Researcher: The target is a HEAT repeat domain-containing protein from Gammaproteobacteria, and the binder is a nanobody. Residues are numbered sequentially along each chain as shown.
Target sequence: MSNCCSDPTEIPKLDPRELVREQTRHGDLQRELFTGDPEKLMLHELREASTYLRELAALRAHYDSVRLAAIALLDQPSASVVQRIIDKEPETEIGKAAATQLQKIQ
Starting nanobody: DVQLVESGGGLVQAGGSLGLSCAASGTIYKINSMGWYRQAPGKQREMVATSNSGGRTSYADSAKGRFTISRDNAKNTVYLQMNSLKPEDTAVYYCNYYALSSNYQILDYWGQGTQVTVSS
Everything said here about structure or binding is a structure prediction model's reasonable guess, not a laboratory measurement.

Researcher: The first mutant carries T50F in CDR2 and Y104V in CDR3. In the template, T50 packs against target H44, while Y104 packs on target L68 and E93 and hydrogen-bonds to E93. Keep, cut, or indifferent?

Modeller: Indifferent; predicted binding is flat, so the template stays. F50 still packs on H44. V104 keeps L68 but loses E93, probably because valine has no polar group to offer the glutamate. Small gains elsewhere, such as Y37 packing on target R47, may offset that.

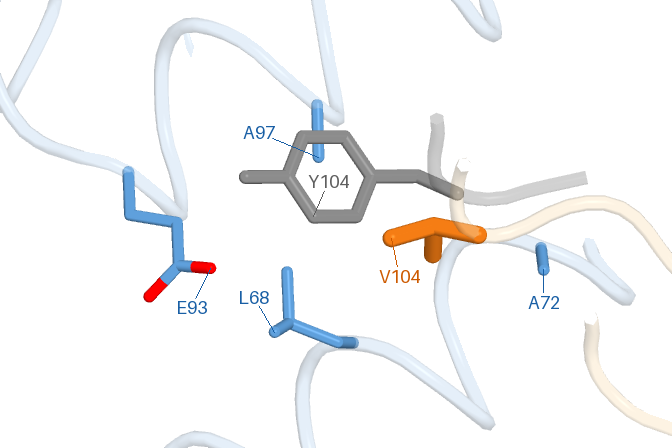
Y104V, with the old side chain in gray, the new one in orange, and target residues L68, A72, E93 and A97 in blue. The close-ups each come from a single predicted structure, whose polar contacts are dashed; the text follows the consensus of the predictions, so the two can differ.

Researcher: Next, S33G in CDR1 with L100G in CDR3. S33 packs on and hydrogen-bonds to target H44; L100 packs on target A69. Would this pair be a gain or a loss for binding?

Modeller: A loss, by the prediction. The mutant's pose is too uncertain to read contacts from. Glycine has no side chain, so both contacts presumably disappear.

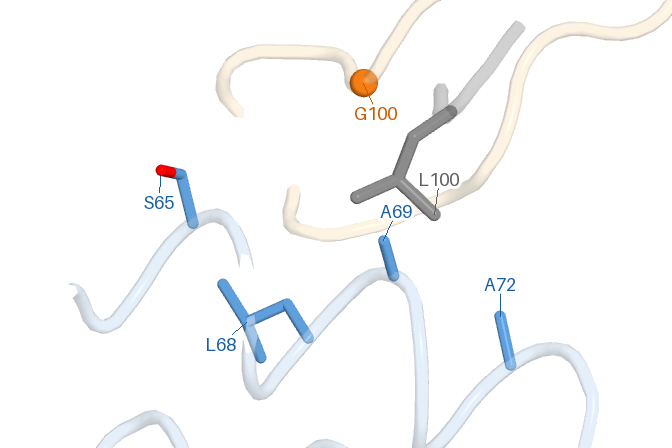
L100G, shown with target residues S65, L68, A69 and A72.

Researcher: Now N52Y and G54L, both in CDR2. N52's side chain hydrogen-bonds to the backbone of target K40 and L41 and packs on K40 and M42. G54 only skims E39 and K40. How does this mutant compare with the template?

Modeller: It is expected to bind worse than the template. No reliable pose comes back, so the new contacts are unknown. Both newcomers are much bulkier, and crowding is a plausible cause.

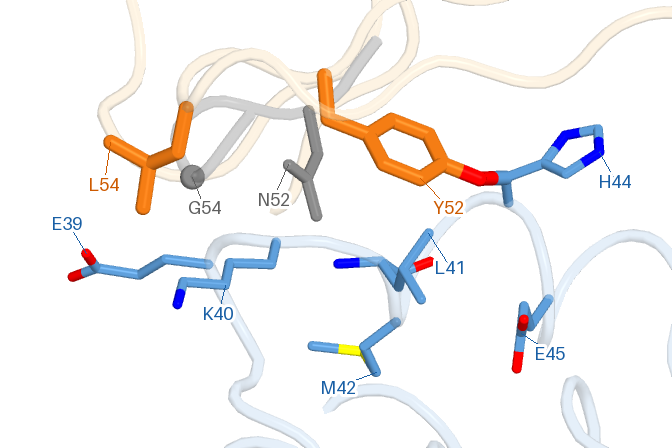
N52Y and G54L, shown with target residues E39, K40, L41, M42, H44 and E45.

Researcher: Does I31T in CDR1 with Y98E in CDR3 cost us anything? I31 packs on target L43, and Y98 packs on L43, H44 and R47.

Modeller: Yes, predicted binding is lost. Again the model settles on no trustworthy pose. Both substitutions put a more polar side chain near L43, a greasy residue, which probably suits it poorly.

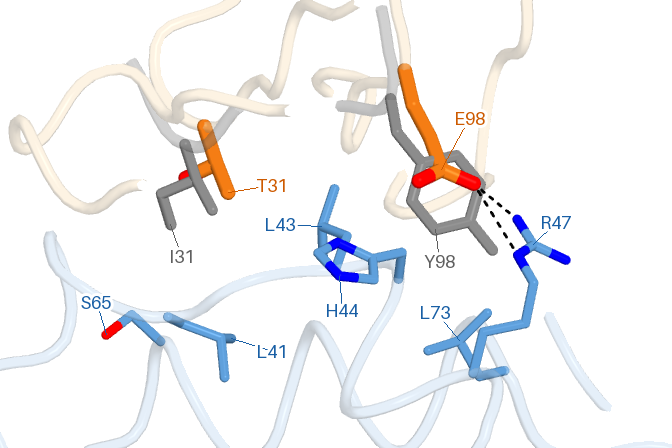
Y98E and I31T, shown with target residues L41, L43, H44, R47, S65 and L73.

Researcher: Tighter or looser after T50S and L100N? T50 packs on target H44 and L100 on target A69.

Modeller: Looser, by the model's estimate. The pose is unclear here too. Asparagine is polar where leucine met an alanine, a likely mismatch, though T50S could share the blame.

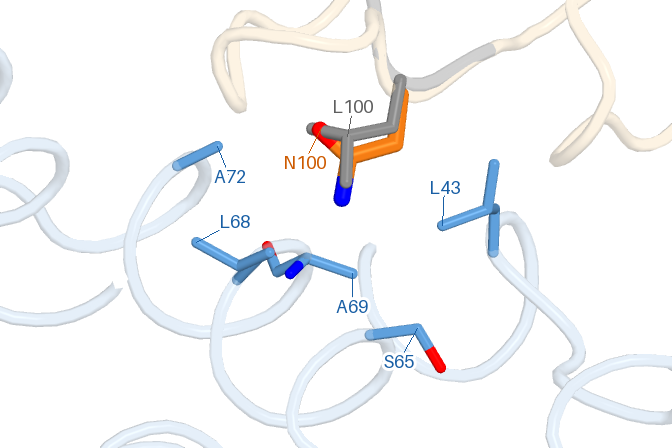
L100N laid onto the earlier design's pose, with target residues L43, S65, L68, A69 and A72.

Researcher: Give me a call on S33T with Y104H: keep, cut, or indifferent? S33 packs on and hydrogen-bonds to target H44. Y104 packs on L68 and E93, with a hydrogen bond to E93.

Modeller: Keep; predicted binding improves by a large margin, and both substitutions enter the template. T33's side chain now hydrogen-bonds to the backbone of target L43. H104 keeps Y104's contacts and adds A97. Histidine is polar and can carry positive charge, which may suit acidic E93. The two changes came together, so neither earns the credit alone, and N96 loses its hydrogen bonds to H44 and R47 along the way.

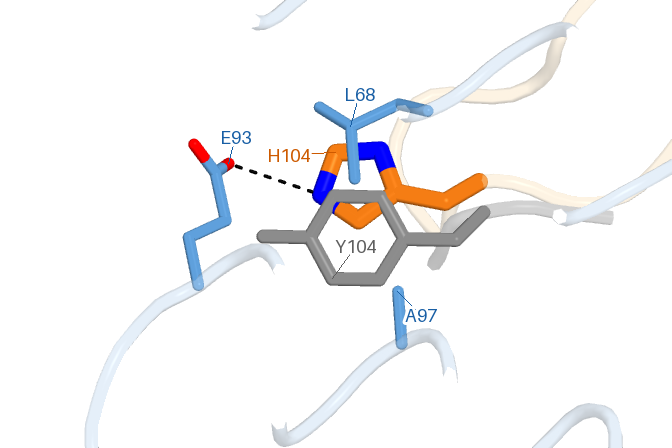
Y104H, shown with target residues L68, E93 and A97.

Researcher: On that new template, would I31L plus Y98L be a gain or a loss? I31 packs on target L43; Y98 packs on L43, H44 and R47.

Modeller: A gain, as modelled, and both leucines are carried forward. L31 reaches L41 as well as L43, and L98 holds all three of Y98's partners. Greasy leucine plausibly matches these target leucines. D108 also forms a salt bridge with target R47, while S58 drops its hydrogen bond to E45.

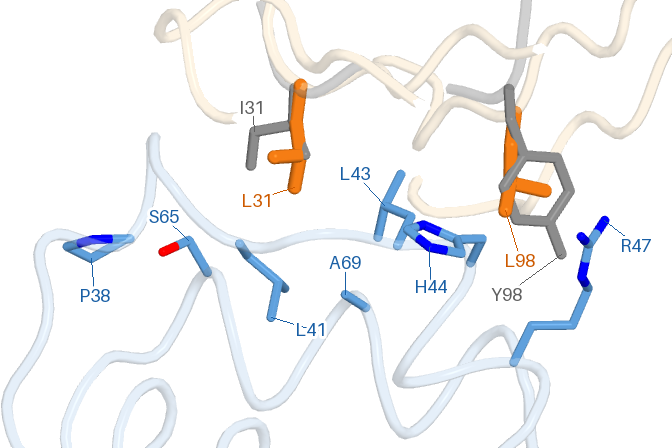
Y98L and I31L, shown with target residues P38, L41, L43, H44, R47, S65 and A69.

Researcher: Following K30V in CDR1 and L100I in CDR3, how does the mutant compare? K30 has no steady contact in the current template, and L100 packs on target L68 and A69.

Modeller: It is predicted to bind worse than the template. V30 touches nothing steadily either. I100 keeps A69 and picks up L43 but lets go of L68, so isoleucine's different shape may fit less well here.

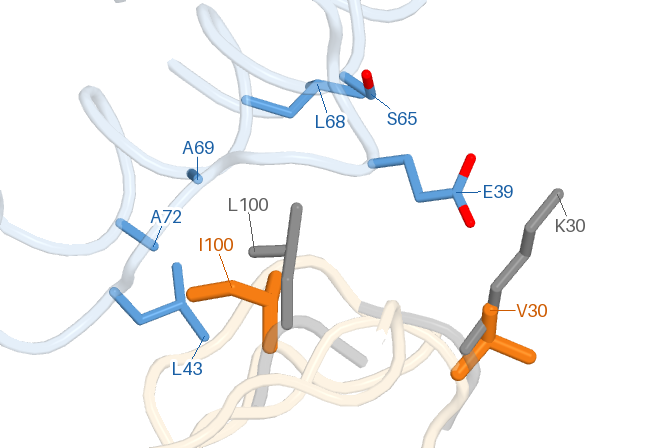
L100I and K30V, shown with target residues E39, L43, S65, L68, A69 and A72.

Researcher: Does R56W with S58T, both in CDR2, cost us anything? R56 packs on target E32, K40 and M42, with a salt bridge to E32 and a hydrogen bond to the backbone of K40. S58 sits near M42, H44 and E45 without a firm hold.

Modeller: No, it gains binding in the prediction, and both substitutions join the template. W56 packs only on K40. T58 packs on M42 and hydrogen-bonds to H44; its extra methyl group probably helps with the methionine. The contacts don't show how the lost salt bridge is repaid.

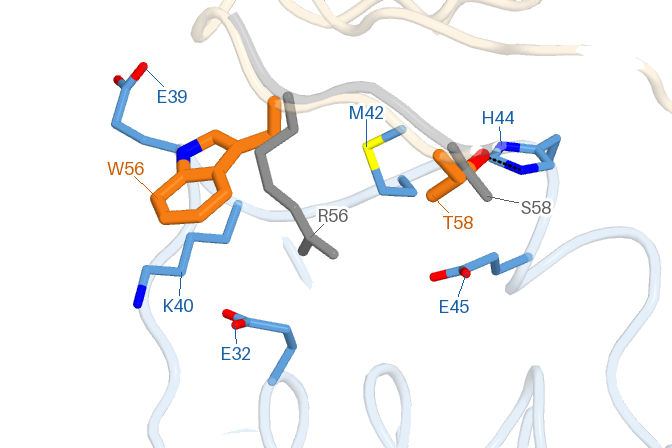
R56W and S58T, shown with target residues E32, E39, K40, M42, H44 and E45.

Researcher: Tighter or looser after T58N and D108P? T58 packs on target M42 and hydrogen-bonds to H44. D108, in CDR3, holds a salt bridge with R47.

Modeller: Much looser, the model expects. It offers no dependable pose. Proline has no charge, so the salt bridge to R47 should be gone, but T58N may contribute too.

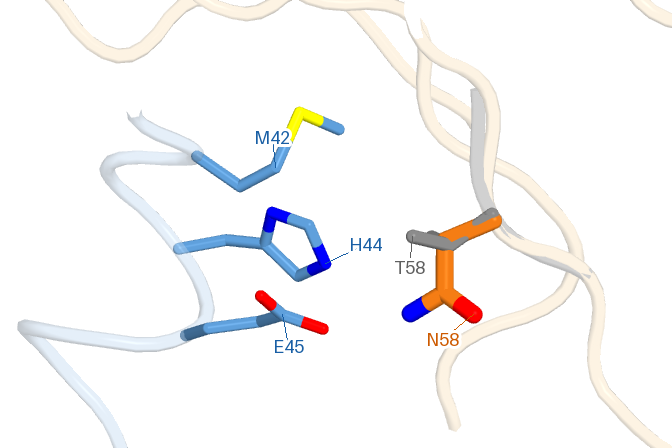
T58N laid onto the earlier design's pose, with target residues M42, H44 and E45.

Researcher: Your call on N52K in CDR2 with Q105L in CDR3? N52's side chain hydrogen-bonds to the backbone of target E39 and L41 and packs on M42; Q105 only grazes A72.

Modeller: Cut; predicted binding worsens badly. K52 packs on K40 and gains a salt bridge with E45, yet loses the backbone hydrogen bonds. L105 still makes only glancing contact. Placing lysine against a target lysine probably hurts, and both L31 and T33 lose contacts with L43.

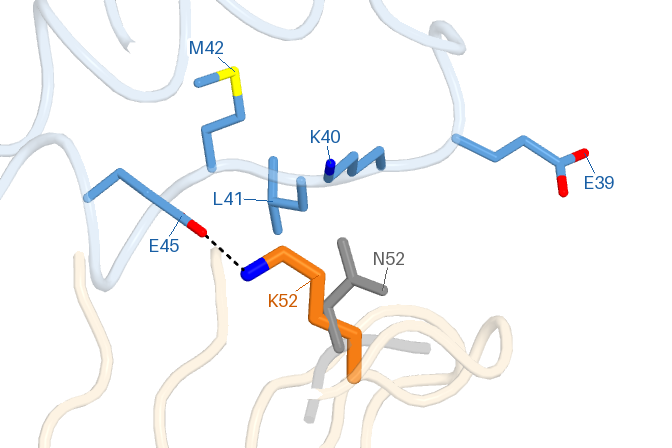
N52K, shown with target residues E39, K40, L41, M42 and E45.

Researcher: Would T33S in CDR1 with T57V in CDR2 be a gain or a loss? T33 hydrogen-bonds to the backbone of target L43 and packs on H44, while T57 merely brushes M42.

Modeller: A loss, in the prediction. S33 hydrogen-bonds to H44 instead of the L43 backbone, and V57 has no steady contact. Serine is the smaller residue, which may explain the weaker packing. T58 also trades its H44 hydrogen bond for one to E45.

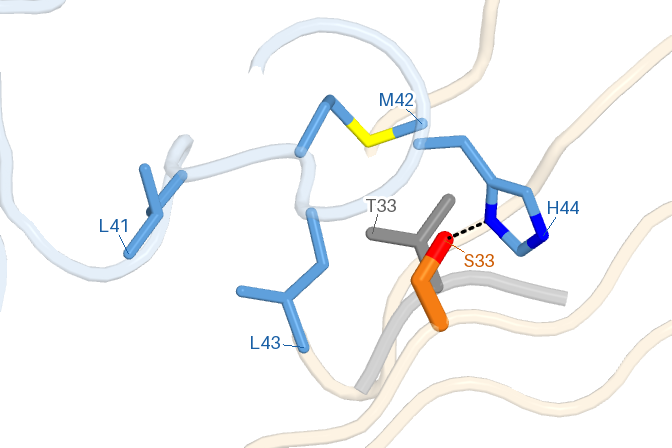
T33S, shown with target residues L41, M42, L43 and H44.

Researcher: How does the mutant with S51R in CDR2 and L98F in CDR3 compare with the template? S51 lies close to target M42 without packing, and L98 packs on L43, H44 and R47.

Modeller: It is predicted to bind far worse. F98 keeps the same three partners, so its own contacts don't explain the drop. R51 finds no steady partner; a large, charged side chain may simply be unwelcome there. Hydrogen bonds from T58 to H44 and from N96 to R47 also vanish.

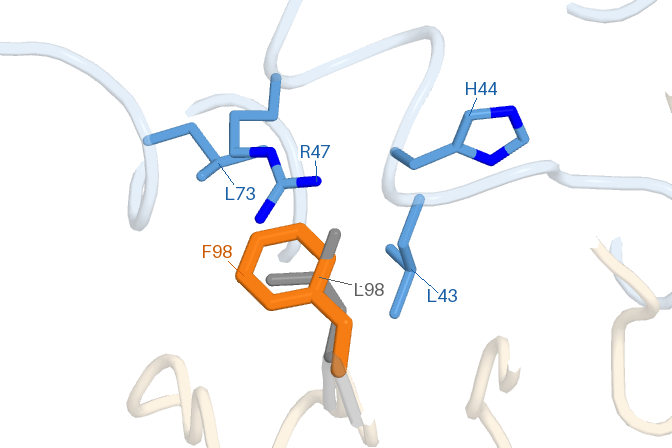
L98F, shown with target residues L43, H44, R47 and L73.

Researcher: Does T58L with D108L cost us anything? T58 packs on target M42 and hydrogen-bonds to H44; D108 pairs with R47.

Modeller: Yes, a large loss of binding is predicted, with no pose clear enough to interpret. Leucine can replace neither the hydrogen bond nor the charge, so both contacts are probably weakened.

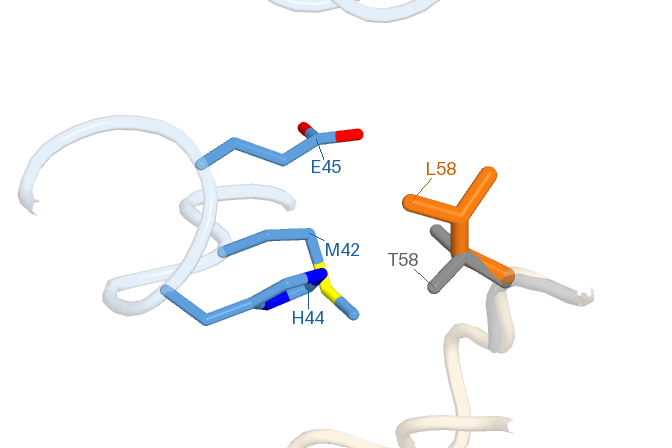
T58L laid onto the earlier design's pose, with target residues M42, H44 and E45.

Researcher: Tighter or looser after T58V and L100F? T58 has the same two contacts as before, and L100 packs on target L68 and A69.

Modeller: Looser, by prediction. V58 packs on M42 and H44 but has no hydroxyl for the hydrogen bond, a likely cost. F100 actually touches more, adding L43 and A72, so extra contact doesn't guarantee a better result.

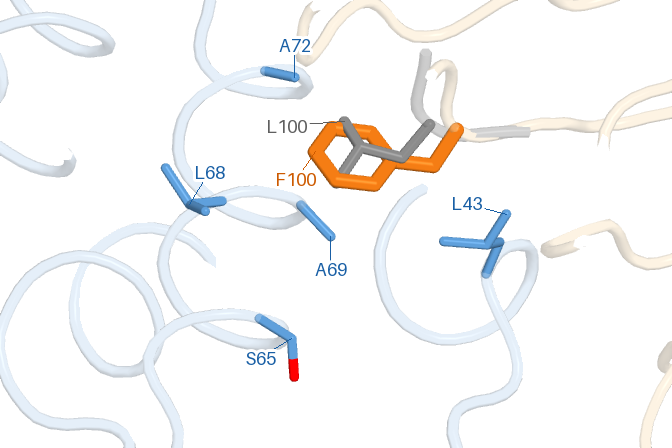
L100F, shown with target residues L43, S65, L68, A69 and A72.

Researcher: Keep, cut, or indifferent on L31W with N52M? L31 packs on target L41 and L43. N52's side chain hydrogen-bonds to the backbone of E39 and L41 and packs on M42.

Modeller: Cut; binding is predicted to fall sharply. W31 only skirts P38, E39 and L43. M52 packs on E39, K40, L41 and M42, but it cannot replace asparagine's hydrogen bonds, which probably matters more.

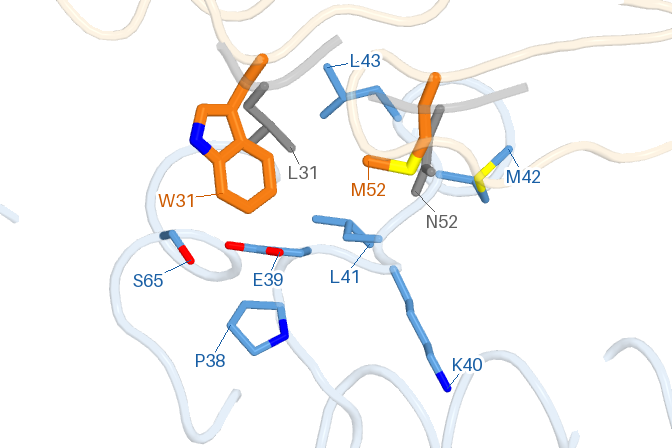
N52M and L31W, shown with target residues P38, E39, K40, L41, M42, L43 and S65.

Researcher: And S51V with N52L, a gain or a loss? S51 sits beside target M42 without packing; N52 has the contacts you just described.

Modeller: A loss, and a large one as modelled. L52 packs on K40, L41 and M42, but the backbone hydrogen bonds are gone, again a probable cause. V51 makes no steady contact, and T33 and T58 lose their hydrogen bonds.

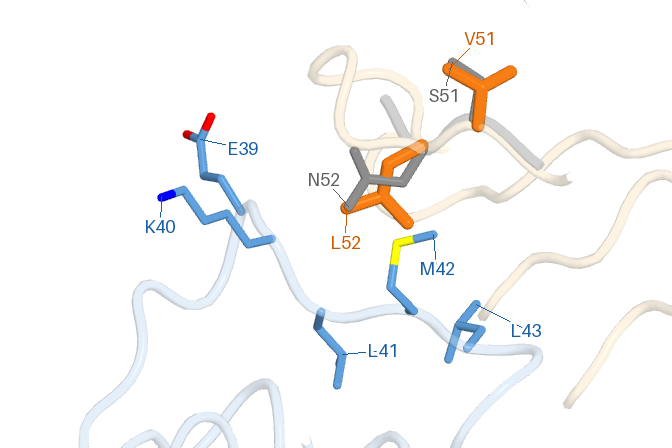
N52L and S51V, shown with target residues E39, K40, L41, M42 and L43.

Researcher: Which design stands as the overall best?

Modeller: The template with I31L, S33T, R56W, S58T, Y98L and Y104H, predicted to bind far better than the start.
Final nanobody: DVQLVESGGGLVQAGGSLGLSCAASGTIYKLNTMGWYRQAPGKQREMVATSNSGGWTTYADSAKGRFTISRDNAKNTVYLQMNSLKPEDTAVYYCNYLALSSNHQILDYWGQGTQVTVSS

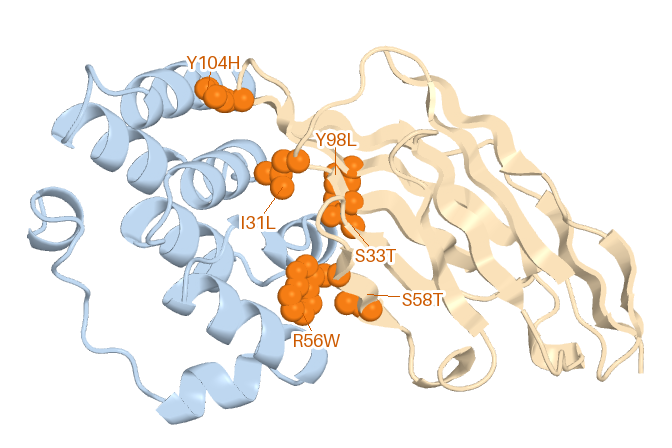
The whole final complex, with the target in pale blue, the binder in pale orange, and side chains that differ from the start as orange spheres.

Researcher: What does this target want from a binder?

Modeller: The predictions favor greasy side chains over the target's L41, L43, L68 and A69: leucine at binder positions 31, 98 and 100. At 100, glycine, asparagine, isoleucine and phenylalanine all came out worse, though always beside a second change.

They favor small polar residues where the target offers hydrogen bonds. N52 reaches the backbone of E39 and L41, and tyrosine, lysine, methionine and leucine all fared worse there, again in pairs. Threonine is the best seen at 33 and 58, combining a hydroxyl with a little grease.

Charge and polarity matter at the edges. D108 should stay acidic opposite R47; proline and leucine both came with large losses, but position 58 changed each time. At 104, histidine facing E93 belongs to the strongest step, while valine was part of a flat result. W56 sits in an improved pair, so its own value is unproven.

Avoid glycine or strongly polar swaps at the greasy contacts, and don't trade N52's hydrogen bonds for more packing. Substitutions at 30, 51, 54, 57 and 105, where contact was slight or unsteady when they were tried, never came with a gain.